# Interface edits in a nanobody designed against SUMO

## The starting design

The starting design was a 125-residue nanobody (VHH) modelled in complex with small ubiquitin-related modifier (SUMO). All structures and binding outcomes described here were predicted computationally rather than measured. Residues are numbered sequentially along each chain, without an antibody numbering scheme.

Target sequence: MADEKKGSESEHINLKVLGQDNAVVQFKIKRHTPLRKLMNAYCDRAGLSMQVVRFRFDGQPINENDTPTTLDMEEGDTIEVYQQQTGGF

Starting nanobody sequence: QVQLVESGGGSVQAGGSLRLSCVASGDISSIYEMGWFRQAPGKEREGVAALYWKDDISYYADSVKGRFTVSLDNAKNTVYLQMNSLKPEDTALYYCAATRRPGPGGLSPETADYWGQGTQVTVSA

Computed backbone of the complex, before any changes:
Amino acid sequence: MADEKKGSESEHINLKVLGQDNAVVQFKIKRHTPLRKLMNAYCDRAGLSMQVVRFRFDGQPINENDTPTTLDMEEGDTIEVYQQQTGGF
Amino acid sequence: QVQLVESGGGSVQAGGSLRLSCVASGDISSIYEMGWFRQAPGKEREGVAALYWKDDISYYADSVKGRFTVSLDNAKNTVYLQMNSLKPEDTALYYCAATRRPGPGGLSPETADYWGQGTQVTVSA
């Protein structure tokens, strides 16, 4: 198994976004980029509105100013997308 | 208007690496997404990788994940495609493309506003 560490790899991270339709989109972003930007990009691609979706990492809601660094994300981690399902709240 | 010029194509053996470049000129501020497509003989043109110009966020086709990296040099208005661990099935004519508007499905042959002329990549077994 090759170890492919490069300087640019430490600045960027590959993340998967898993929709409820089981579609996976993999994004690469900088570790300090607000995840709001990733969520917007996903919604643009999916034809969804930010108002009707929720994003979670490790079962926890992702706030718009969270970053891969603040959430301690690792290479290849998955963000889950749910369409407006809050259990009645 | 925007003009896109690709370079960096060529021939390599399987396992090798190549780096494609796409220089954008003209009304650069109008670009929303920019990326790469490829078309192999007898196949449909497919998306390879793209990035959002403003935010340096990129995405990839499943077939190239972990092997290809798209990146942006803002100072040179150039998008790169670093292709590592190349396989014979990566052989194709690679096109640079850009769109001025967001749209469902992201950058696609139907959403692209600008195209380069293409650069050939050939990977021999």

The nanobody sat across a strand and a helix of the target. In its CDR2 loop, S58 paired backbone to backbone with target strand residue K28, while I57 lay against target F27, I29, K37 and L38. Nearby, Y59 rested against target F27 and R45, D55 formed a salt bridge with target K37, and D56 hydrogen-bonded to target H12.

Along the helix, the nanobody made hydrogen bonds from Y52 to the backbone of target A41, from Y32 in CDR1 to target D44, and from the backbone of G105 in CDR3 to that of target R45. Framework residues K65, T69 and V70 met the strand at target Q26 and K28.

Each variant was built on the best design so far, called the current lead, and compared with it. All edited positions belong to the nanobody.

## S58D

Against the target, the S58D variant was predicted to perform far worse than the current lead. Serine had paired with target K28 through its backbone, whereas the aspartate variant yielded no reliable pose. A carboxylate might seem a natural partner for lysine, but aspartate favors strand geometry poorly and is costly to shield from water, either of which could explain the result. The edit was dropped.

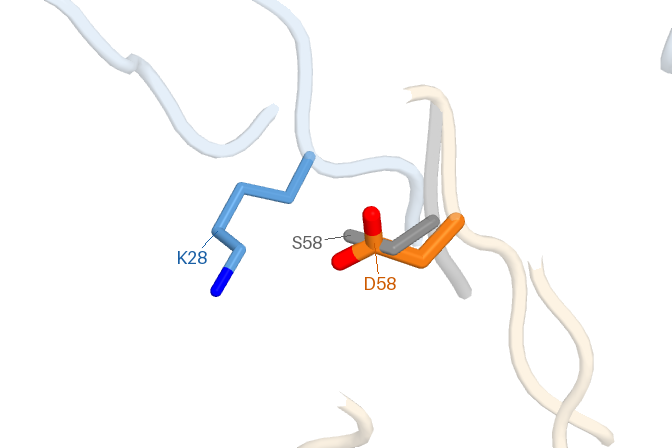
S58D beside target K28, with the old side chain in gray, the new one in orange and target residues in blue. In every panel, a dashed line is a polar contact in that particular model; a bond that most other predictions lack is treated as absent in the text.

## S58A

After S58A, the nanobody was predicted to hold the target more tightly than the current lead did. Alanine preserved the backbone hydrogen bond and also nestled against target K28. A small nonpolar side chain plausibly suited the hydrocarbon portion of that lysine. This variant became the current lead.

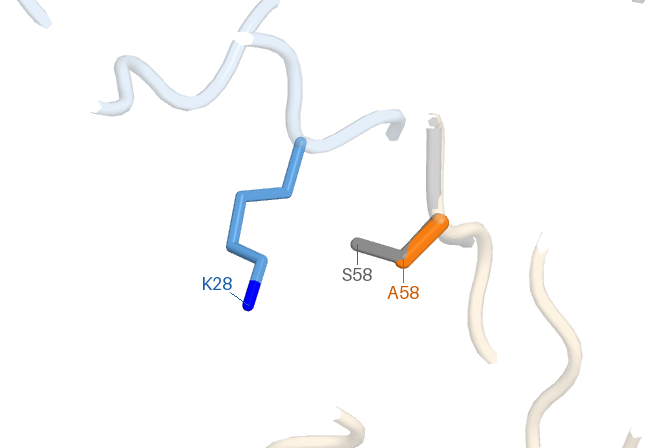
Close-up of S58A with target K28.

## G106N

In the model, G106N seemed highly unfavorable to binding. This CDR3 glycine had only grazed target D44 and R45, yet with asparagine no dependable complex emerged. The loop may have needed glycine's backbone freedom or lacked room for a side chain. Glycine was retained.

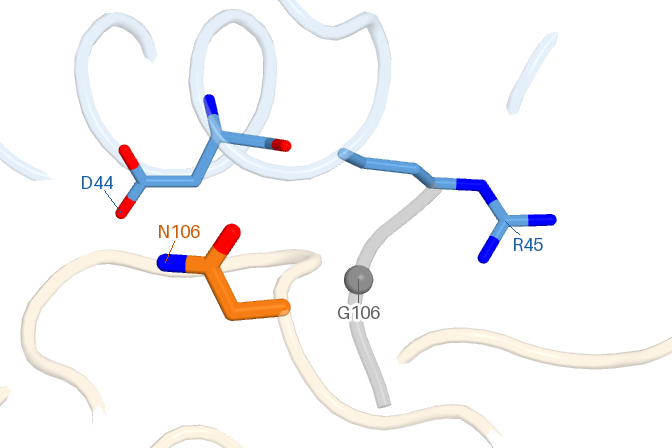
The G106N variant laid onto the earlier design's pose, with target D44 and R45.

## Y59M

The Y59M variant was expected to bind less strongly than the current lead. Methionine kept tyrosine's contacts with target F27 and R45 and also reached V25 and A41. Elsewhere, however, nanobody I57 lost touch with target L38, and V70 lost its backbone hydrogen bond to target K28. A flexible chain may have seated the interface less well than the tyrosine ring, and the edit was set aside.

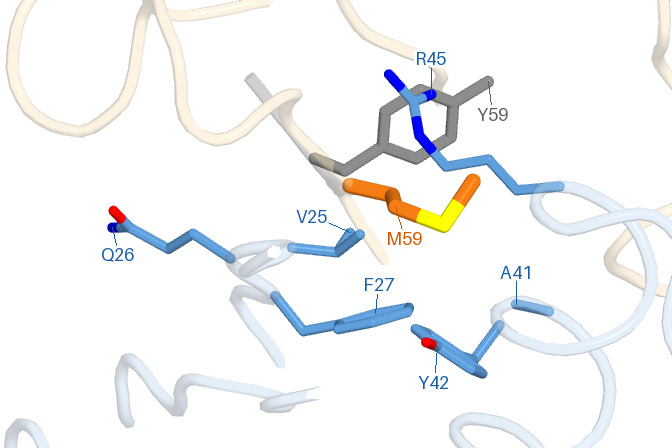
Y59M among target V25, Q26, F27, A41, Y42 and R45.

## D55W

Against the target, the D55W variant fared far worse than the current lead in the prediction. Aspartate had lain against target K37 and formed a salt bridge with it. Tryptophan removed the charge and added considerable bulk, and the variant could not be placed with confidence. Either change may have been responsible, and the edit was discarded.

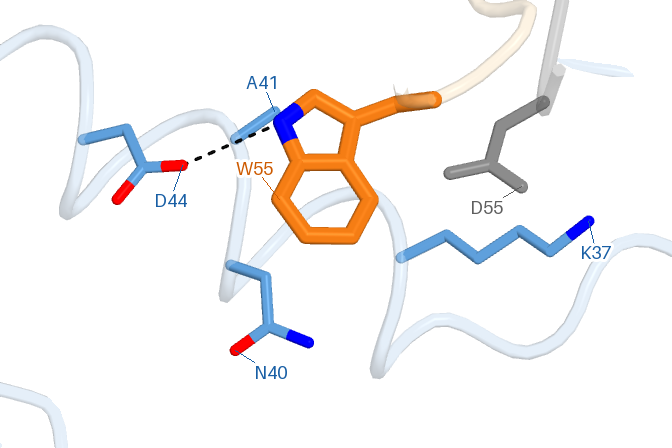
D55W with target K37, N40, A41 and D44.

## G103T

With G103T, the modelled hold on the target was looser than that of the current lead. Glycine in CDR3 had brushed target D44, and threonine brushed both D44 and R45. The losses lay farther away: nanobody D56 parted from target K30, and A58 and V70 each lost a contact with target K28. A branched residue in the loop may have shifted the whole nanobody. Glycine stayed.

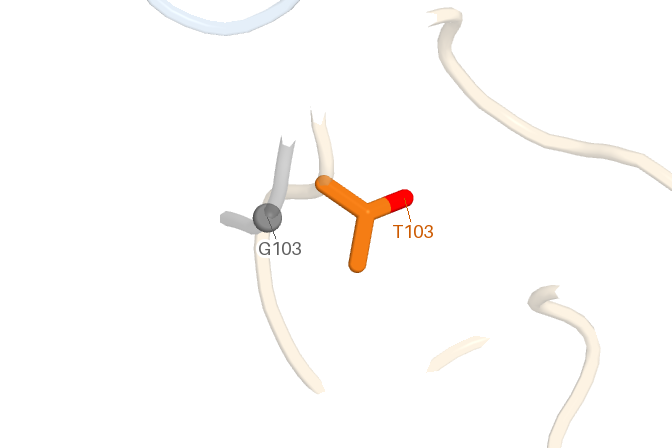
G103T, with no target residue close enough to be drawn.

## Y52F+Y59W

It seemed from the prediction that Y52F+Y59W was unfavorable to binding when placed in the current lead. F52 still leaned against target A41 but, lacking a hydroxyl, lost the hydrogen bond to its backbone. W59 retained the contacts with target F27 and R45. The missing bond offered a plausible explanation, although the larger ring at position 59 could also have contributed. Neither edit was kept.

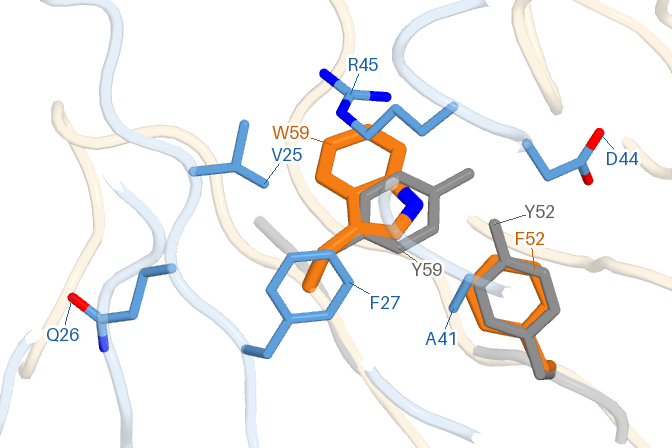
Y52F+Y59W with target V25, Q26, F27, A41, D44 and R45.

## K54A

The K54A variant probably bound more strongly than the current lead, according to the model. Neither lysine nor alanine at this CDR2 position made lasting contact with the target, so the contacts did not explain the gain. Removing a positive charge from a loop that faced several target lysines might have eased repulsion. The edit was carried forward alongside S58A.

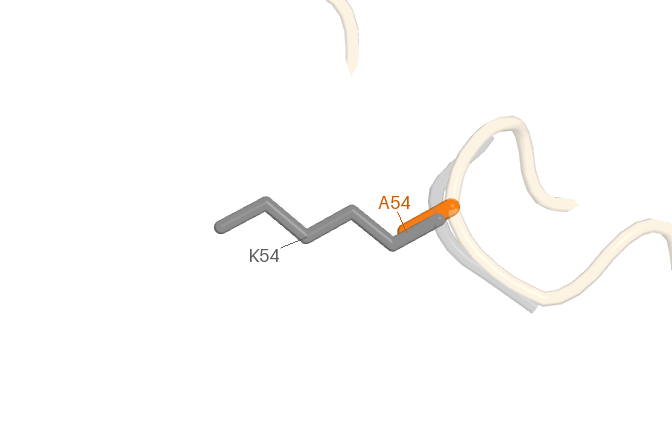
K54A, with no target residue near enough to appear.

## I57R+G105Y

Against the target, the I57R+G105Y variant was computed to perform far worse than the current lead. I57 had occupied the largely nonpolar patch between strand and helix, and G105 had bonded to the backbone of target R45. The variant had no credible pose. Arginine would bring a positive charge beside target K37, while tyrosine could crowd CDR3, but the two effects were not separated. Both edits were dropped.

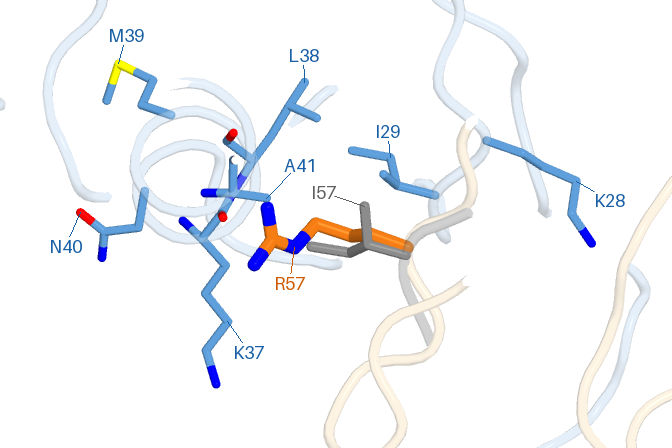
I57R from the double variant, laid onto the earlier design's pose, with target K28, I29 and K37 through A41.

## R101L

After R101L, the predicted grip on the target was far looser than that of the current lead. This CDR3 arginine had no persistent target contact, yet the leucine variant gave no reliable complex. The contacts offered no explanation, and arginine was retained.

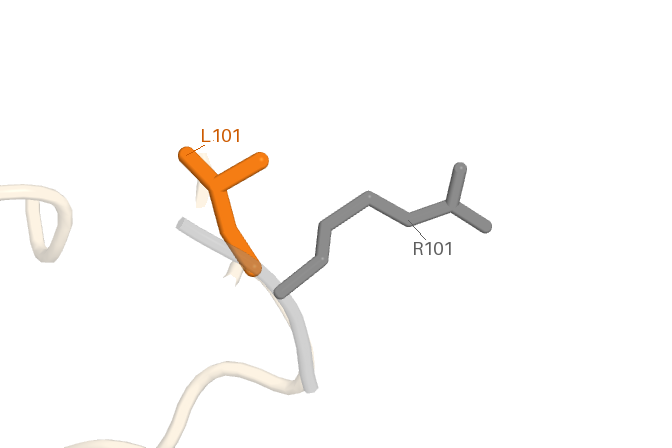
The R101L variant laid onto the earlier design's pose, with no target residue close enough to be drawn.

## Y52H

Placed in the current lead, Y52H appeared strongly unfavorable to predicted binding. Histidine still touched target A41 but lost the hydrogen bond to its backbone, as phenylalanine had. Although histidine can donate such a bond, its shorter side chain probably could not reach as far as the tyrosine hydroxyl. The edit was not adopted.

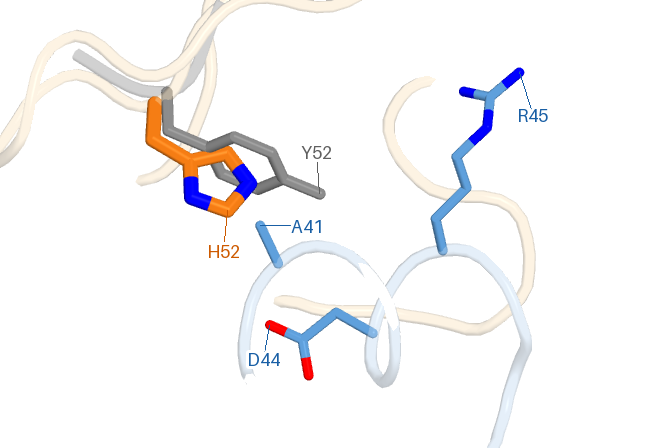
Y52H beside target A41, D44 and R45.

## D55E

The D55E variant was expected to bind less strongly than the current lead. Glutamate kept the negative charge and still lay against target K37, but the salt bridge disappeared. Together with D55W, this suggested that the position needed both a charge and a short side chain to place it. Aspartate remained.

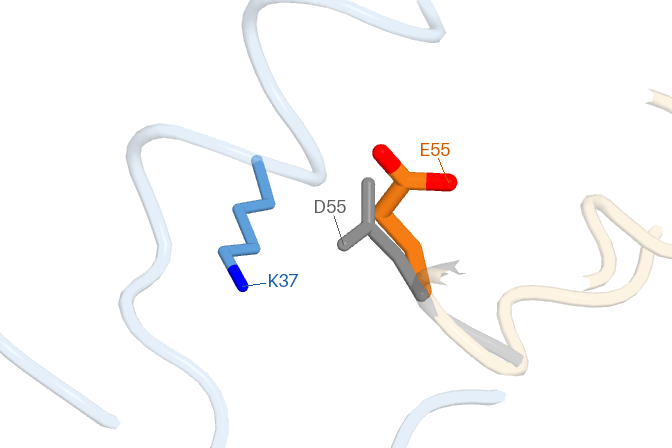
Close-up of D55E with target K37.

## E33L+P104G

Against the target, the E33L+P104G variant was predicted to outperform the current lead. E33 in CDR1 had made no sustained contact, whereas leucine lightly touched target D44. In CDR3, glycine grazed D44 much as proline had. Nanobody Y32 also settled against D44. Removing a negative charge near that aspartate may have helped, as may freeing the loop from proline's constraint, but neither edit was tested alone. Both entered the current lead.

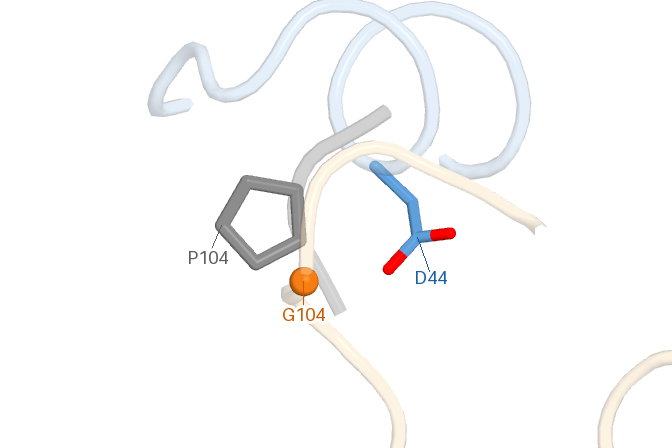
P104G from the double variant, with target D44.

## S108T

After S108T, the nanobody was predicted to hold the target about as tightly as the current lead did. Neither residue at this CDR3 position engaged the target consistently, so the added methyl group probably had little to affect. The edit was not carried forward.

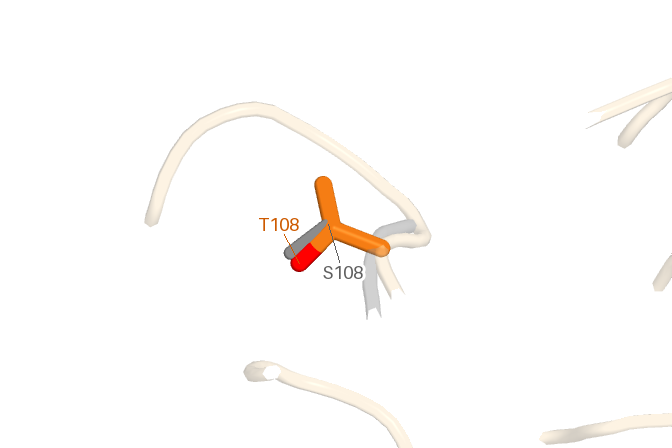
S108T, with no target residue close enough to be shown.

## W53V+R101L

In the model, W53V+R101L seemed inconsequential for binding. Neither position, in CDR2 or CDR3, held a stable target contact before or after, although nanobody Y32 and G103 lost their hydrogen bonds to target D44. R101L had earlier been very damaging, but it now came with W53V and in a lead carrying E33L+P104G. Its effect apparently depended on context, though which difference mattered was unresolved. The current lead was unchanged.

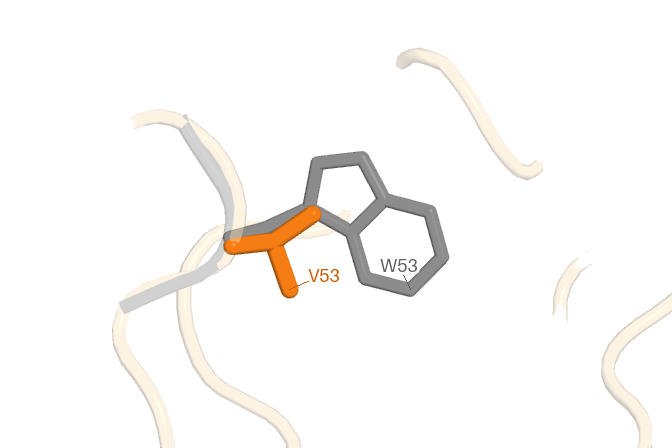
W53V from the double variant, with no target residue near enough to be drawn.

## T99R+S108T

The T99R+S108T variant was expected to bind about as strongly as the current lead. In CDR3, T99 had not engaged the target, whereas R99 formed a salt bridge with target D44. T108 again made no lasting contact, and a backbone hydrogen bond to D44 moved from nanobody G103 to G104. The new ion pair may have only repaid the cost of ordering and desolvating arginine. Neither edit was kept.

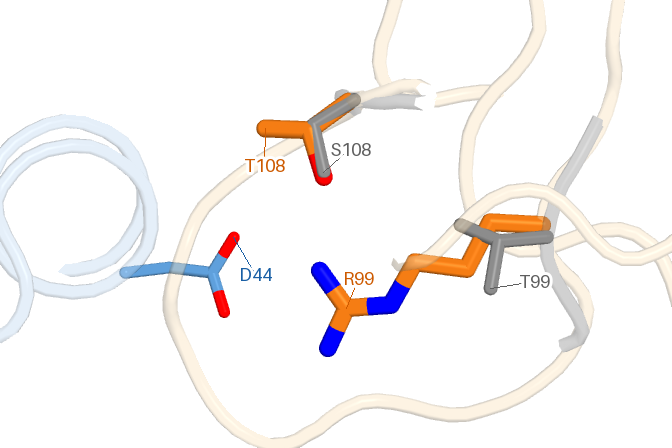
T99R+S108T with target D44.

## L33F

Against the target, the L33F variant was predicted to perform far worse than the current lead. Leucine had only skimmed target D44, and phenylalanine left the nanobody without a trustworthy pose. Since both glutamate and leucine had been accommodated, the larger, rigid ring may have crowded the neighboring loops. Leucine was retained.

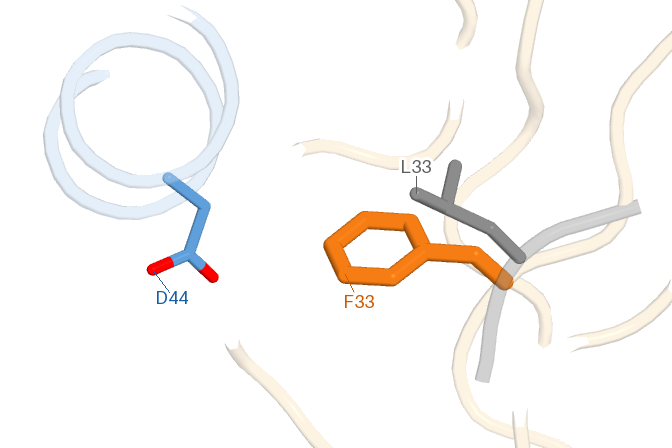
Close-up of L33F with target D44.

## The resulting design

The best design overall carried E33L+K54A+S58A+P104G. It was predicted to bind far better than the starting design, and its interface was modelled with confidence.

Final nanobody sequence: QVQLVESGGGSVQAGGSLRLSCVASGDISSIYLMGWFRQAPGKEREGVAALYWADDIAYYADSVKGRFTVSLDNAKNTVYLQMNSLKPEDTALYYCAATRRPGGGGLSPETADYWGQGTQVTVSA

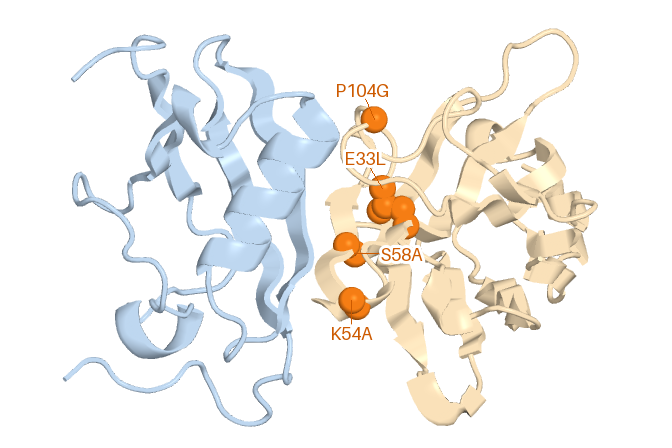
The whole final complex, with the target in pale blue, the nanobody in pale orange and side chains that differ from the start as orange spheres.

## What the target asks of a binder

The predictions favored a binder that paired with the target's strand while reaching across to its helix. In the final design, nanobody A58 and Y60 bonded backbone to backbone with target K28 and Q26, supported by the framework, and position 58 did best with a small nonpolar side chain. Isoleucine at 57 covered the nonpolar patch between strand and helix, and tyrosine at 59 lay against target F27 and R45.

Along the helix, the predictions favored precisely placed polar groups: aspartate at 55 for target K37, and tyrosine at 52 for the backbone of target A41. Target D44 accepted hydrogen bonds from nanobody Y32, Y52 and CDR3, but an added salt bridge to it brought no predicted gain. The preferred CDR3 had glycines from 103 to 106, accompanied by leucine at 33, while alanine was favored over lysine at 54.

The predictions argued against aspartate at 58, side chains at 103 or 106, and large rings at 33 or 55. They also discouraged I57R+G105Y, replacing either tyrosine at 52 or 59, and even the conservative lengthening of D55 to glutamate.